User: A tryptophan sits on one strand of this site, with arginines and small hydrophobic residues nearby. The target is ferrous iron transport protein A from Gammaproteobacteria, and the binder is a nanobody.

Target: MPAAVSLNQLPKGAWAVVRRLAGGSELASRLAGLGLVVGARLVVLQNAGHGPMLVNVRDTRIALGRGEATKVLVEEAAP

Starting nanobody: EVQLVESGGGLVQTGGSLRLSCTASGSLSDFGNMGWYRQVPGTQYELVAGIIGEVEILYEDSVKGRFTISRDNAKNTLYLQMNSLKPEDTGMYYCAGEDRRYNPISWGQGTQVTVSS

The two are predicted to dock like this:
Amino acid sequence: MPAAVSLNQLPKGAWAVVRRLAGGSELASRLAGLGLVVGARLVVLQNAGHGPMLVNVRDTRIALGRGEATKVLVEEAAP
Amino acid sequence: EVQLVESGGGLVQTGGSLRLSCTASGSLSDFGNMGWYRQVPGTQYELVAGIIGEVEILYEDSVKGRFTISRDNAKNTLYLQMNSLKPEDTGMYYCAGEDRRYNPISWGQGTQVTVSS
Repeated sequence: MPAAVSLNQLPKGAWAVVRRLAGGSELASRLAGLGLVVGARLVVLQNAGHGPMLVNVRDTRIALGRGEATKVLVEEAAP
Repeated sequence: EVQLVESGGGLVQTGGSLRLSCTASGSLSDFGNMGWYRQVPGTQYELVAGIIGEVEILYEDSVKGRFTISRDNAKNTLYLQMNSLKPEDTGMYYCAGEDRRYNPISWGQGTQVTVSS
């Protein structure tokens, strides 16, 4: 099985599935309110390597800071 | 079982244009979040263009201003208009994504685009 990688490493257009949230429970709860939970399928909308990263989960666009994105561990998926 | 069907590829000269089309082989699912991807031999797939949600349109930097993604909801068809083609645009082009219920749709065979100098 492919190893999980930090979300911040994925390029624009990549699809992925969330496998683990490495941050604390406050981060996990906030992201859960936006739909970013273990098992969620996302697509990367923007990742310039600096500044906020944007992802899409279902109908929701979520902005993540670099530190937050590092703590979201994902497996890359076919589009 | 629904599968995507790409068409419209071919051989063109540098500076030429092609219009790619993508339909579903089954009868049912409206397209949801969709995009065009390409694979150049010896490389990984890369995003070419995507429509995510109702208004978010994504383009790979190298195609901005030359390619236009669009969707015709009445025909349930995704298009990629490719203008000012360059040899580096050569590759196999796939449409990919999910239906409006967020279920992934199986990839098709792709359509070959070859741009000669």

How do they meet?

Advisor: All structures and binding effects here are computed predictions, not laboratory measurements. Numbering runs sequentially along each chain, without an antibody scheme. The binder's framework touches the target's tryptophan, W15, along with K12, G13 and P79. CDR2 covers target V43 and L45, while CDR3 reaches target W15, R41, R58 and D59.

User: What do I52F and Y59G in CDR2 do, with R100W in CDR3?

Advisor: They are predicted to be advantageous and give the current lead. F52 keeps target V43 and L45 and trades N56 for W15, plausibly suiting a ring to this hydrophobic patch. G59 retains the backbone hydrogen bond to target K12, and position 100 still has no steady contact. No single mutation can take the credit.

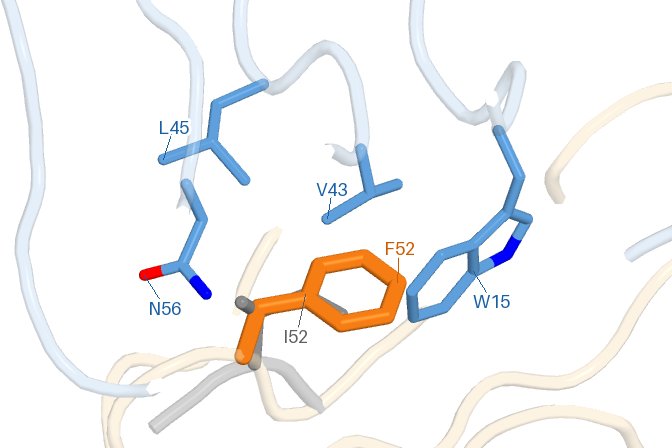
I52F beside target W15, V43, L45 and N56, with the old side chain gray, the new orange and the target blue. These views use one predicted model apiece and draw its polar contacts as dashes; the text goes by what most predictions agree on, which may be fewer bonds.

User: And P104V in CDR3?

Advisor: This is predicted to be advantageous, so it is kept. Valine only grazes target R41, where proline packed, but the pose shifts: binder N33 and Y37 pack against target W15, and binder Y45 hydrogen-bonds to target E76. Removing proline may let the loop settle differently.

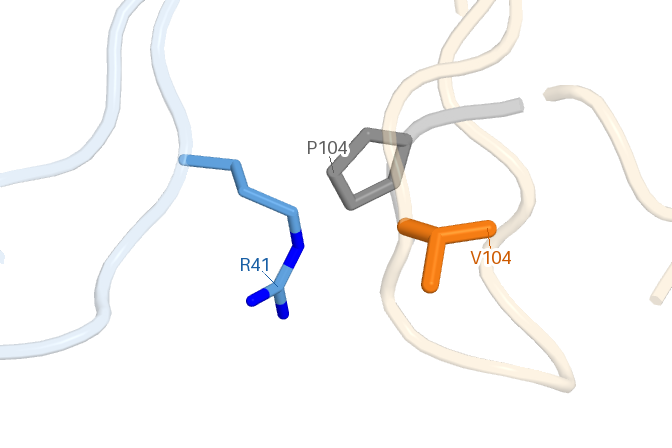
P104V near target R41, with the old binder overlaid on the new pose.

User: What about W100Q, N103Y and I105W, all in CDR3?

Advisor: The prediction is severely damaging, and the current lead stays. In that lead, W100 now rests on target R58 and D59, N103 hydrogen-bonds to target R41, and I105 lies against target W15, R41 and A77. The variant has no reliable pose, so crowding by the new rings is only a guess.

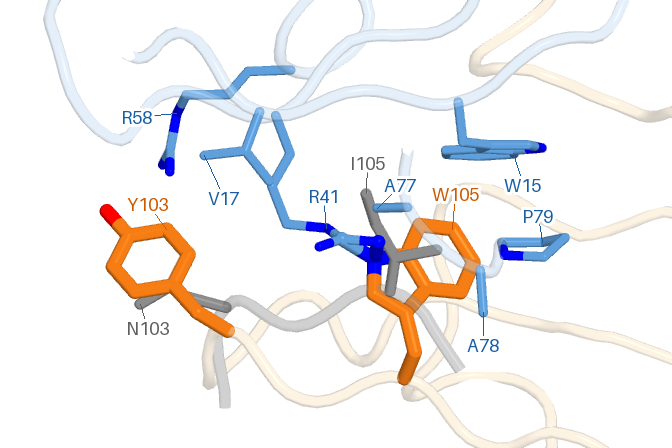
I105W and N103Y near target W15, R41, R58 and A77.

User: Suppose F52N comes with G97H and N103D in CDR3?

Advisor: That set is predicted to be highly damaging and is dropped. No trustworthy pose emerges. Asparagine may cover F52's hydrophobic patch poorly, and histidine adds bulk where glycine skimmed target W15.

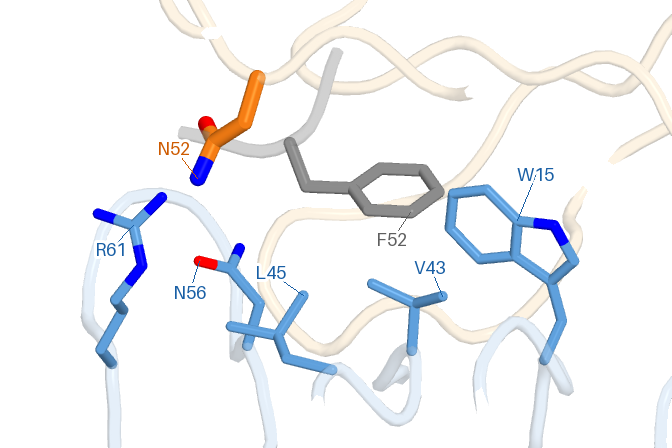
F52N overlaid on the earlier pose, near target W15, V43 and L45.

User: How about N33E in CDR1, with F52D and V55Q in CDR2?

Advisor: These are also predicted to be very damaging and are discarded. Binder N33 touched target W15 and bonded to the R58 backbone, while V55 only brushed target R61. The new pose is uncertain, but two carboxylates beside a hydrophobic patch could be costly to bury.

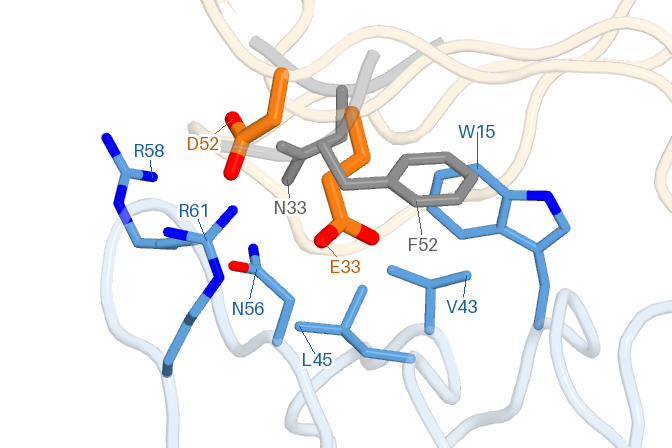
N33E and F52D overlaid on the earlier pose, near target W15, V43, L45 and R58.

User: And L58R in CDR2, with N103R and I105L?

Advisor: A strongly damaging effect is predicted, leaving the current lead in place. Position 58 keeps its backbone bond to target K12, but 103 retains only its backbone bond to target R41, and 105 loses target A77. The added arginines may be repelled by this basic surface.

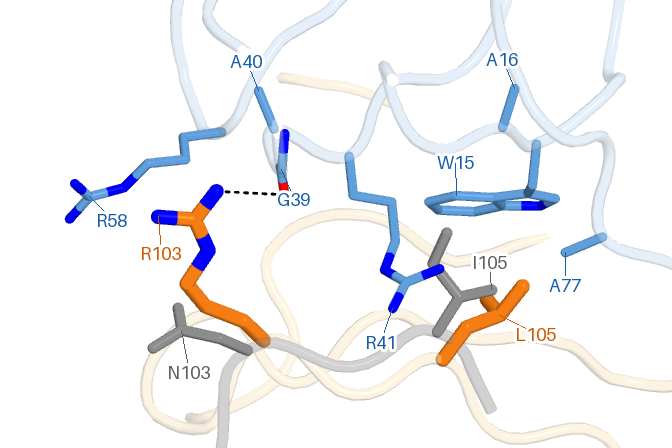
I105L and N103R near target W15, R41, R58 and A77.

User: What does E98D do in CDR3?

Advisor: It is predicted to be advantageous and joins the current lead. Aspartate keeps the packing on target W15 and the salt bridge to R41, and now packs against R41 too, although binder N103 loses its backbone bond there. The shorter acid may fit more snugly.

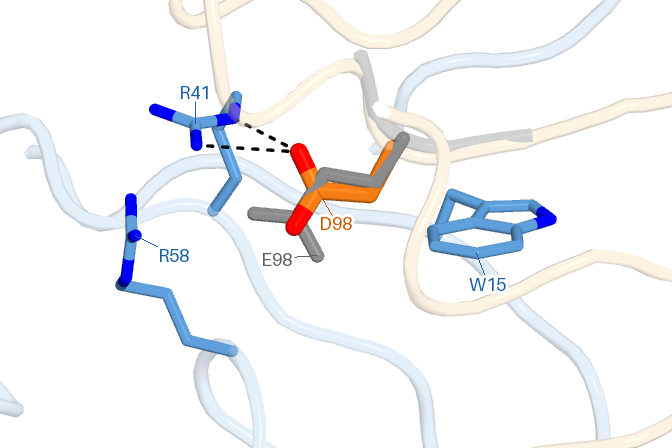
E98D beside target W15, R41 and R58.

User: And V104I?

Advisor: It is predicted to be tolerated, with no real change, so valine stays. Both side chains merely graze target R41, leaving the extra carbon little to do.

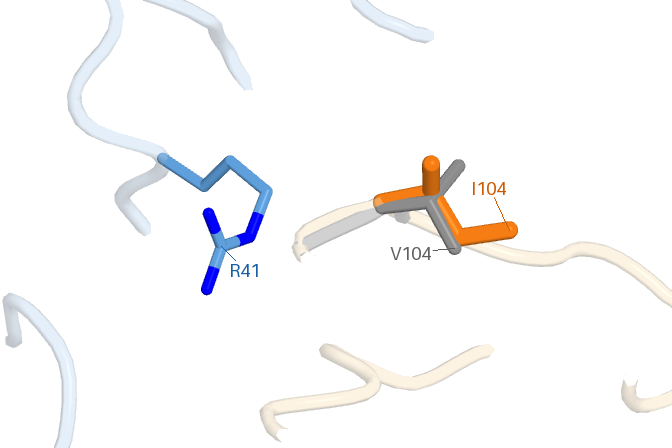
V104I near target R41.

User: What happens with N33Y?

Advisor: Tyrosine is predicted to be damaging and is not kept. It reaches target V43 and L45 as well as W15, but gives up the bond to the target R58 backbone. Binder F52 loses target W15 and V43, suggesting that the two rings compete for one patch.

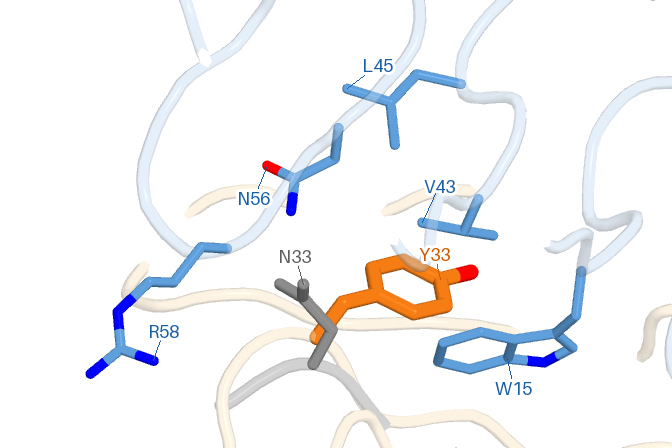
N33Y among target W15, V43, L45, N56 and R58.

User: How do D98E, W100R and I105V fare in CDR3?

Advisor: Together they are predicted to be very damaging, so the current lead stands. Position 98 loses target R41, and arginine at 100 makes no steady contact where tryptophan covered target R58 and D59. V105 keeps isoleucine's partners, which points toward the two reversions.

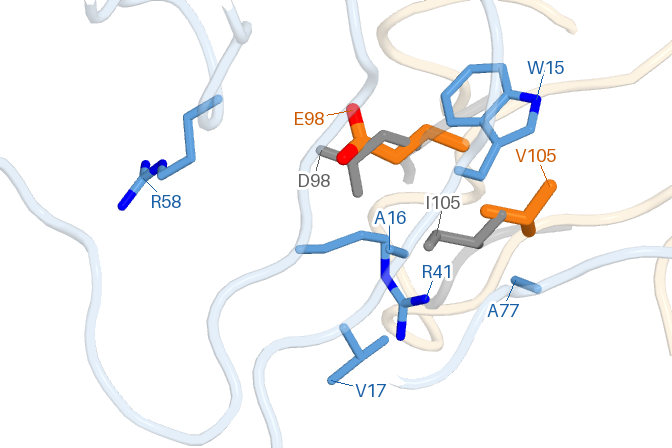
I105V and D98E near target W15, R41 and A77.

User: And G53A in CDR2, with D98S and N103F?

Advisor: The trio is predicted to be severely damaging and is set aside. A53 gains target R61 and F103 gains target R58, but serine cannot form the salt bridge to target R41. Binder W100 also comes off target R58 and D59, perhaps displaced by the new ring.

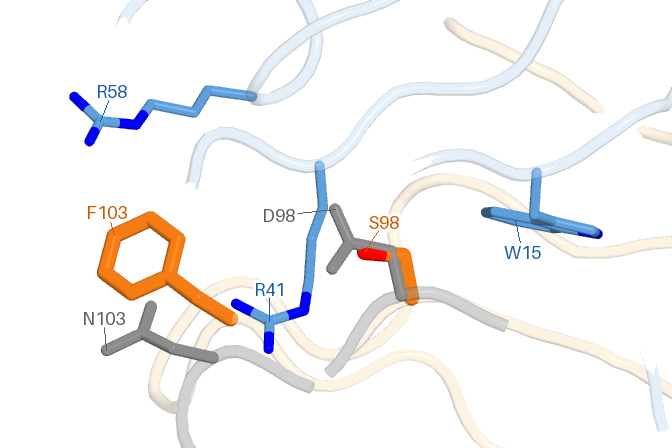
D98S and N103F near target W15, R41 and R58.

User: What about W100E, N103W and V104S?

Advisor: These are predicted to be tolerated, about level with the current lead, which is retained. Packing at 100 and 103 fades to glancing contact with the target's arginines, and 104 stays peripheral. The contacts do not explain why this costs so little.

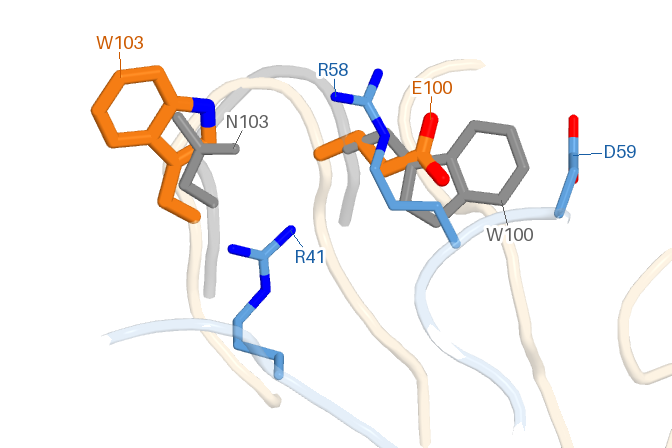
W100E and N103W near target R41, R58 and D59.

User: And L58F in CDR2, with D99E and N103D in CDR3?

Advisor: This combination is predicted to be advantageous and becomes the current lead. D103 forms a salt bridge with target R58 and a backbone bond to R41, while binder W100 adds a backbone bond to target R58. F58 keeps the bond to target K12, E99 has no steady partner, and binder D98 loses its salt bridge. The new charge pair may help, but it is not isolated, and N103D also appeared in a damaging round.

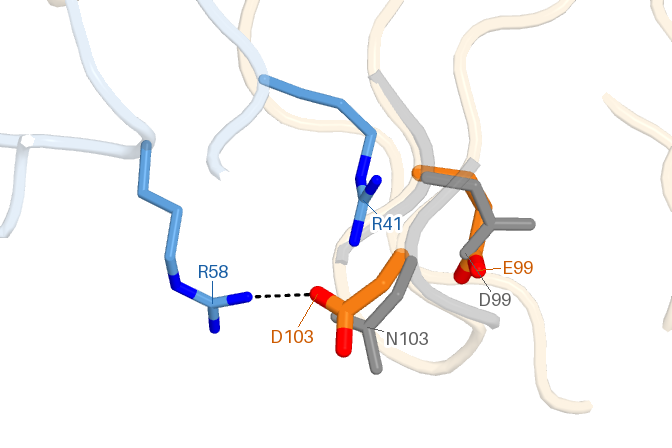
N103D and D99E near target R41 and R58.

User: What does W100Q do alone?

Advisor: It is predicted to be damaging, so tryptophan remains. Glutamine loses the backbone bond to target R58 and the packing on R58 and D59, despite binder D103 gaining a salt bridge to target R41. The broad ring seems useful here, though the earlier set containing W100E was tolerated.

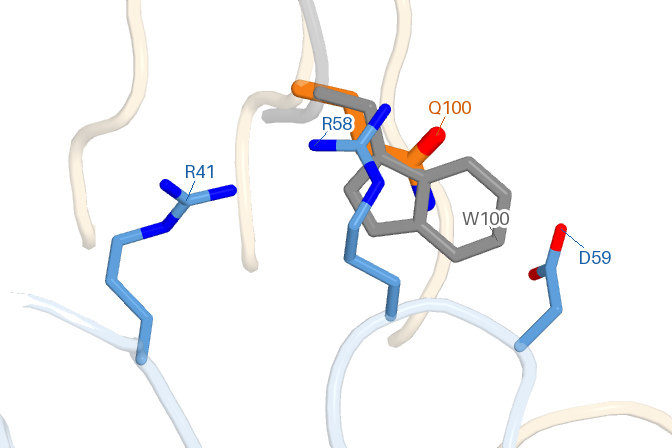
W100Q beside target R41, R58 and D59.

User: How about V55I, V104A and I105L?

Advisor: The predicted effect is damaging, and none is adopted. I55 gains packing on target R61, A104 bonds through its backbone to target R41, and L105 keeps isoleucine's partners. However, binder A96 and W107 lose target W15, so leucine's different branching may disturb its neighbors.

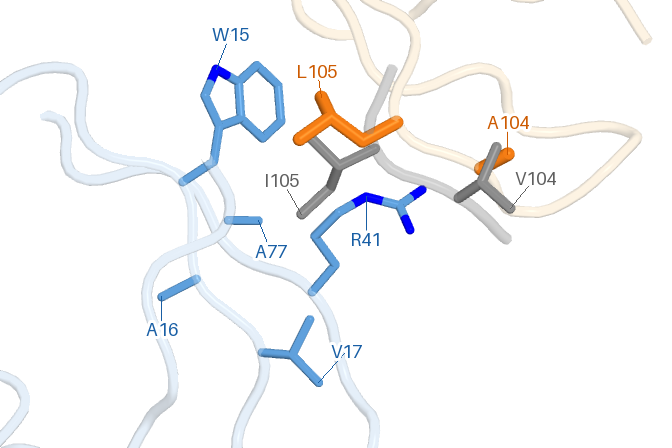
I105L and V104A near target W15, R41 and A77.

User: And F52Y, G97E and D103Q?

Advisor: They are predicted to be highly damaging and are rejected. With no dependable pose, the cause is unclear. Tyrosine adds a hydroxyl where F52 meets target G13, V43 and L45, glutamate adds bulk beside target W15, and glutamine removes the charge paired with target R58.

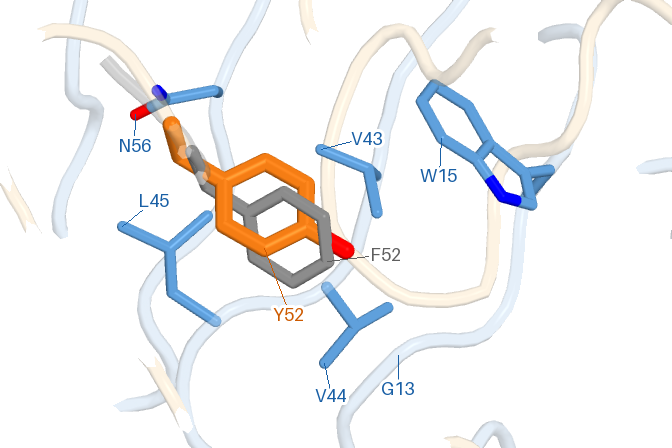
F52Y overlaid on the earlier pose, near target G13, V43 and L45.

User: Which design comes out best?

Advisor: The one carrying I52F, L58F, Y59G, E98D, D99E, R100W, N103D and P104V. It is predicted to be far better than the start, with a confidently modelled interface.

Final nanobody: EVQLVESGGGLVQTGGSLRLSCTASGSLSDFGNMGWYRQVPGTQYELVAGIFGEVEIFGEDSVKGRFTISRDNAKNTLYLQMNSLKPEDTGMYYCAGDEWRYDVISWGQGTQVTVSS

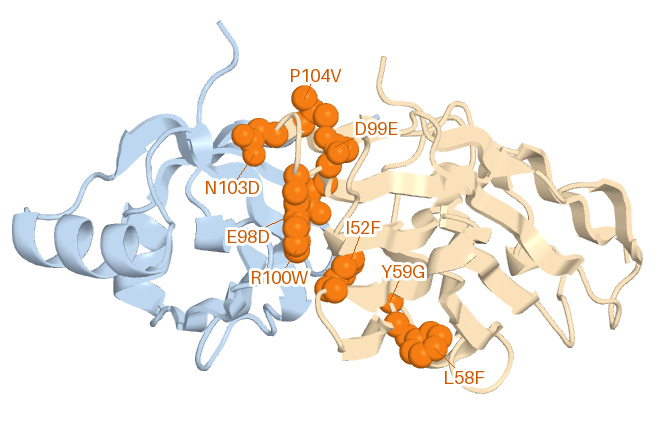
The final complex, with the target pale blue, the binder pale orange and changed side chains as orange spheres.

User: What does this target want from a binder?

Advisor: The predictions favor surrounding target W15 with binder N33, Y37, A96, D98, I105 and W107, and placing phenylalanine at 52 over target V43 and L45. Toward target R41, R58 and D59, they favor short acids at 98 and probably 103, with tryptophan at 100. Binder positions 58 and 59 hold target K12 through backbone bonds, and valine or isoleucine serves at 104.

They disfavor tyrosine at 33 and glutamine at 100. On weaker evidence from combined mutations, they also disfavor polar residues at 52, bulk at 97, replacing I105, and adding arginines against this basic surface.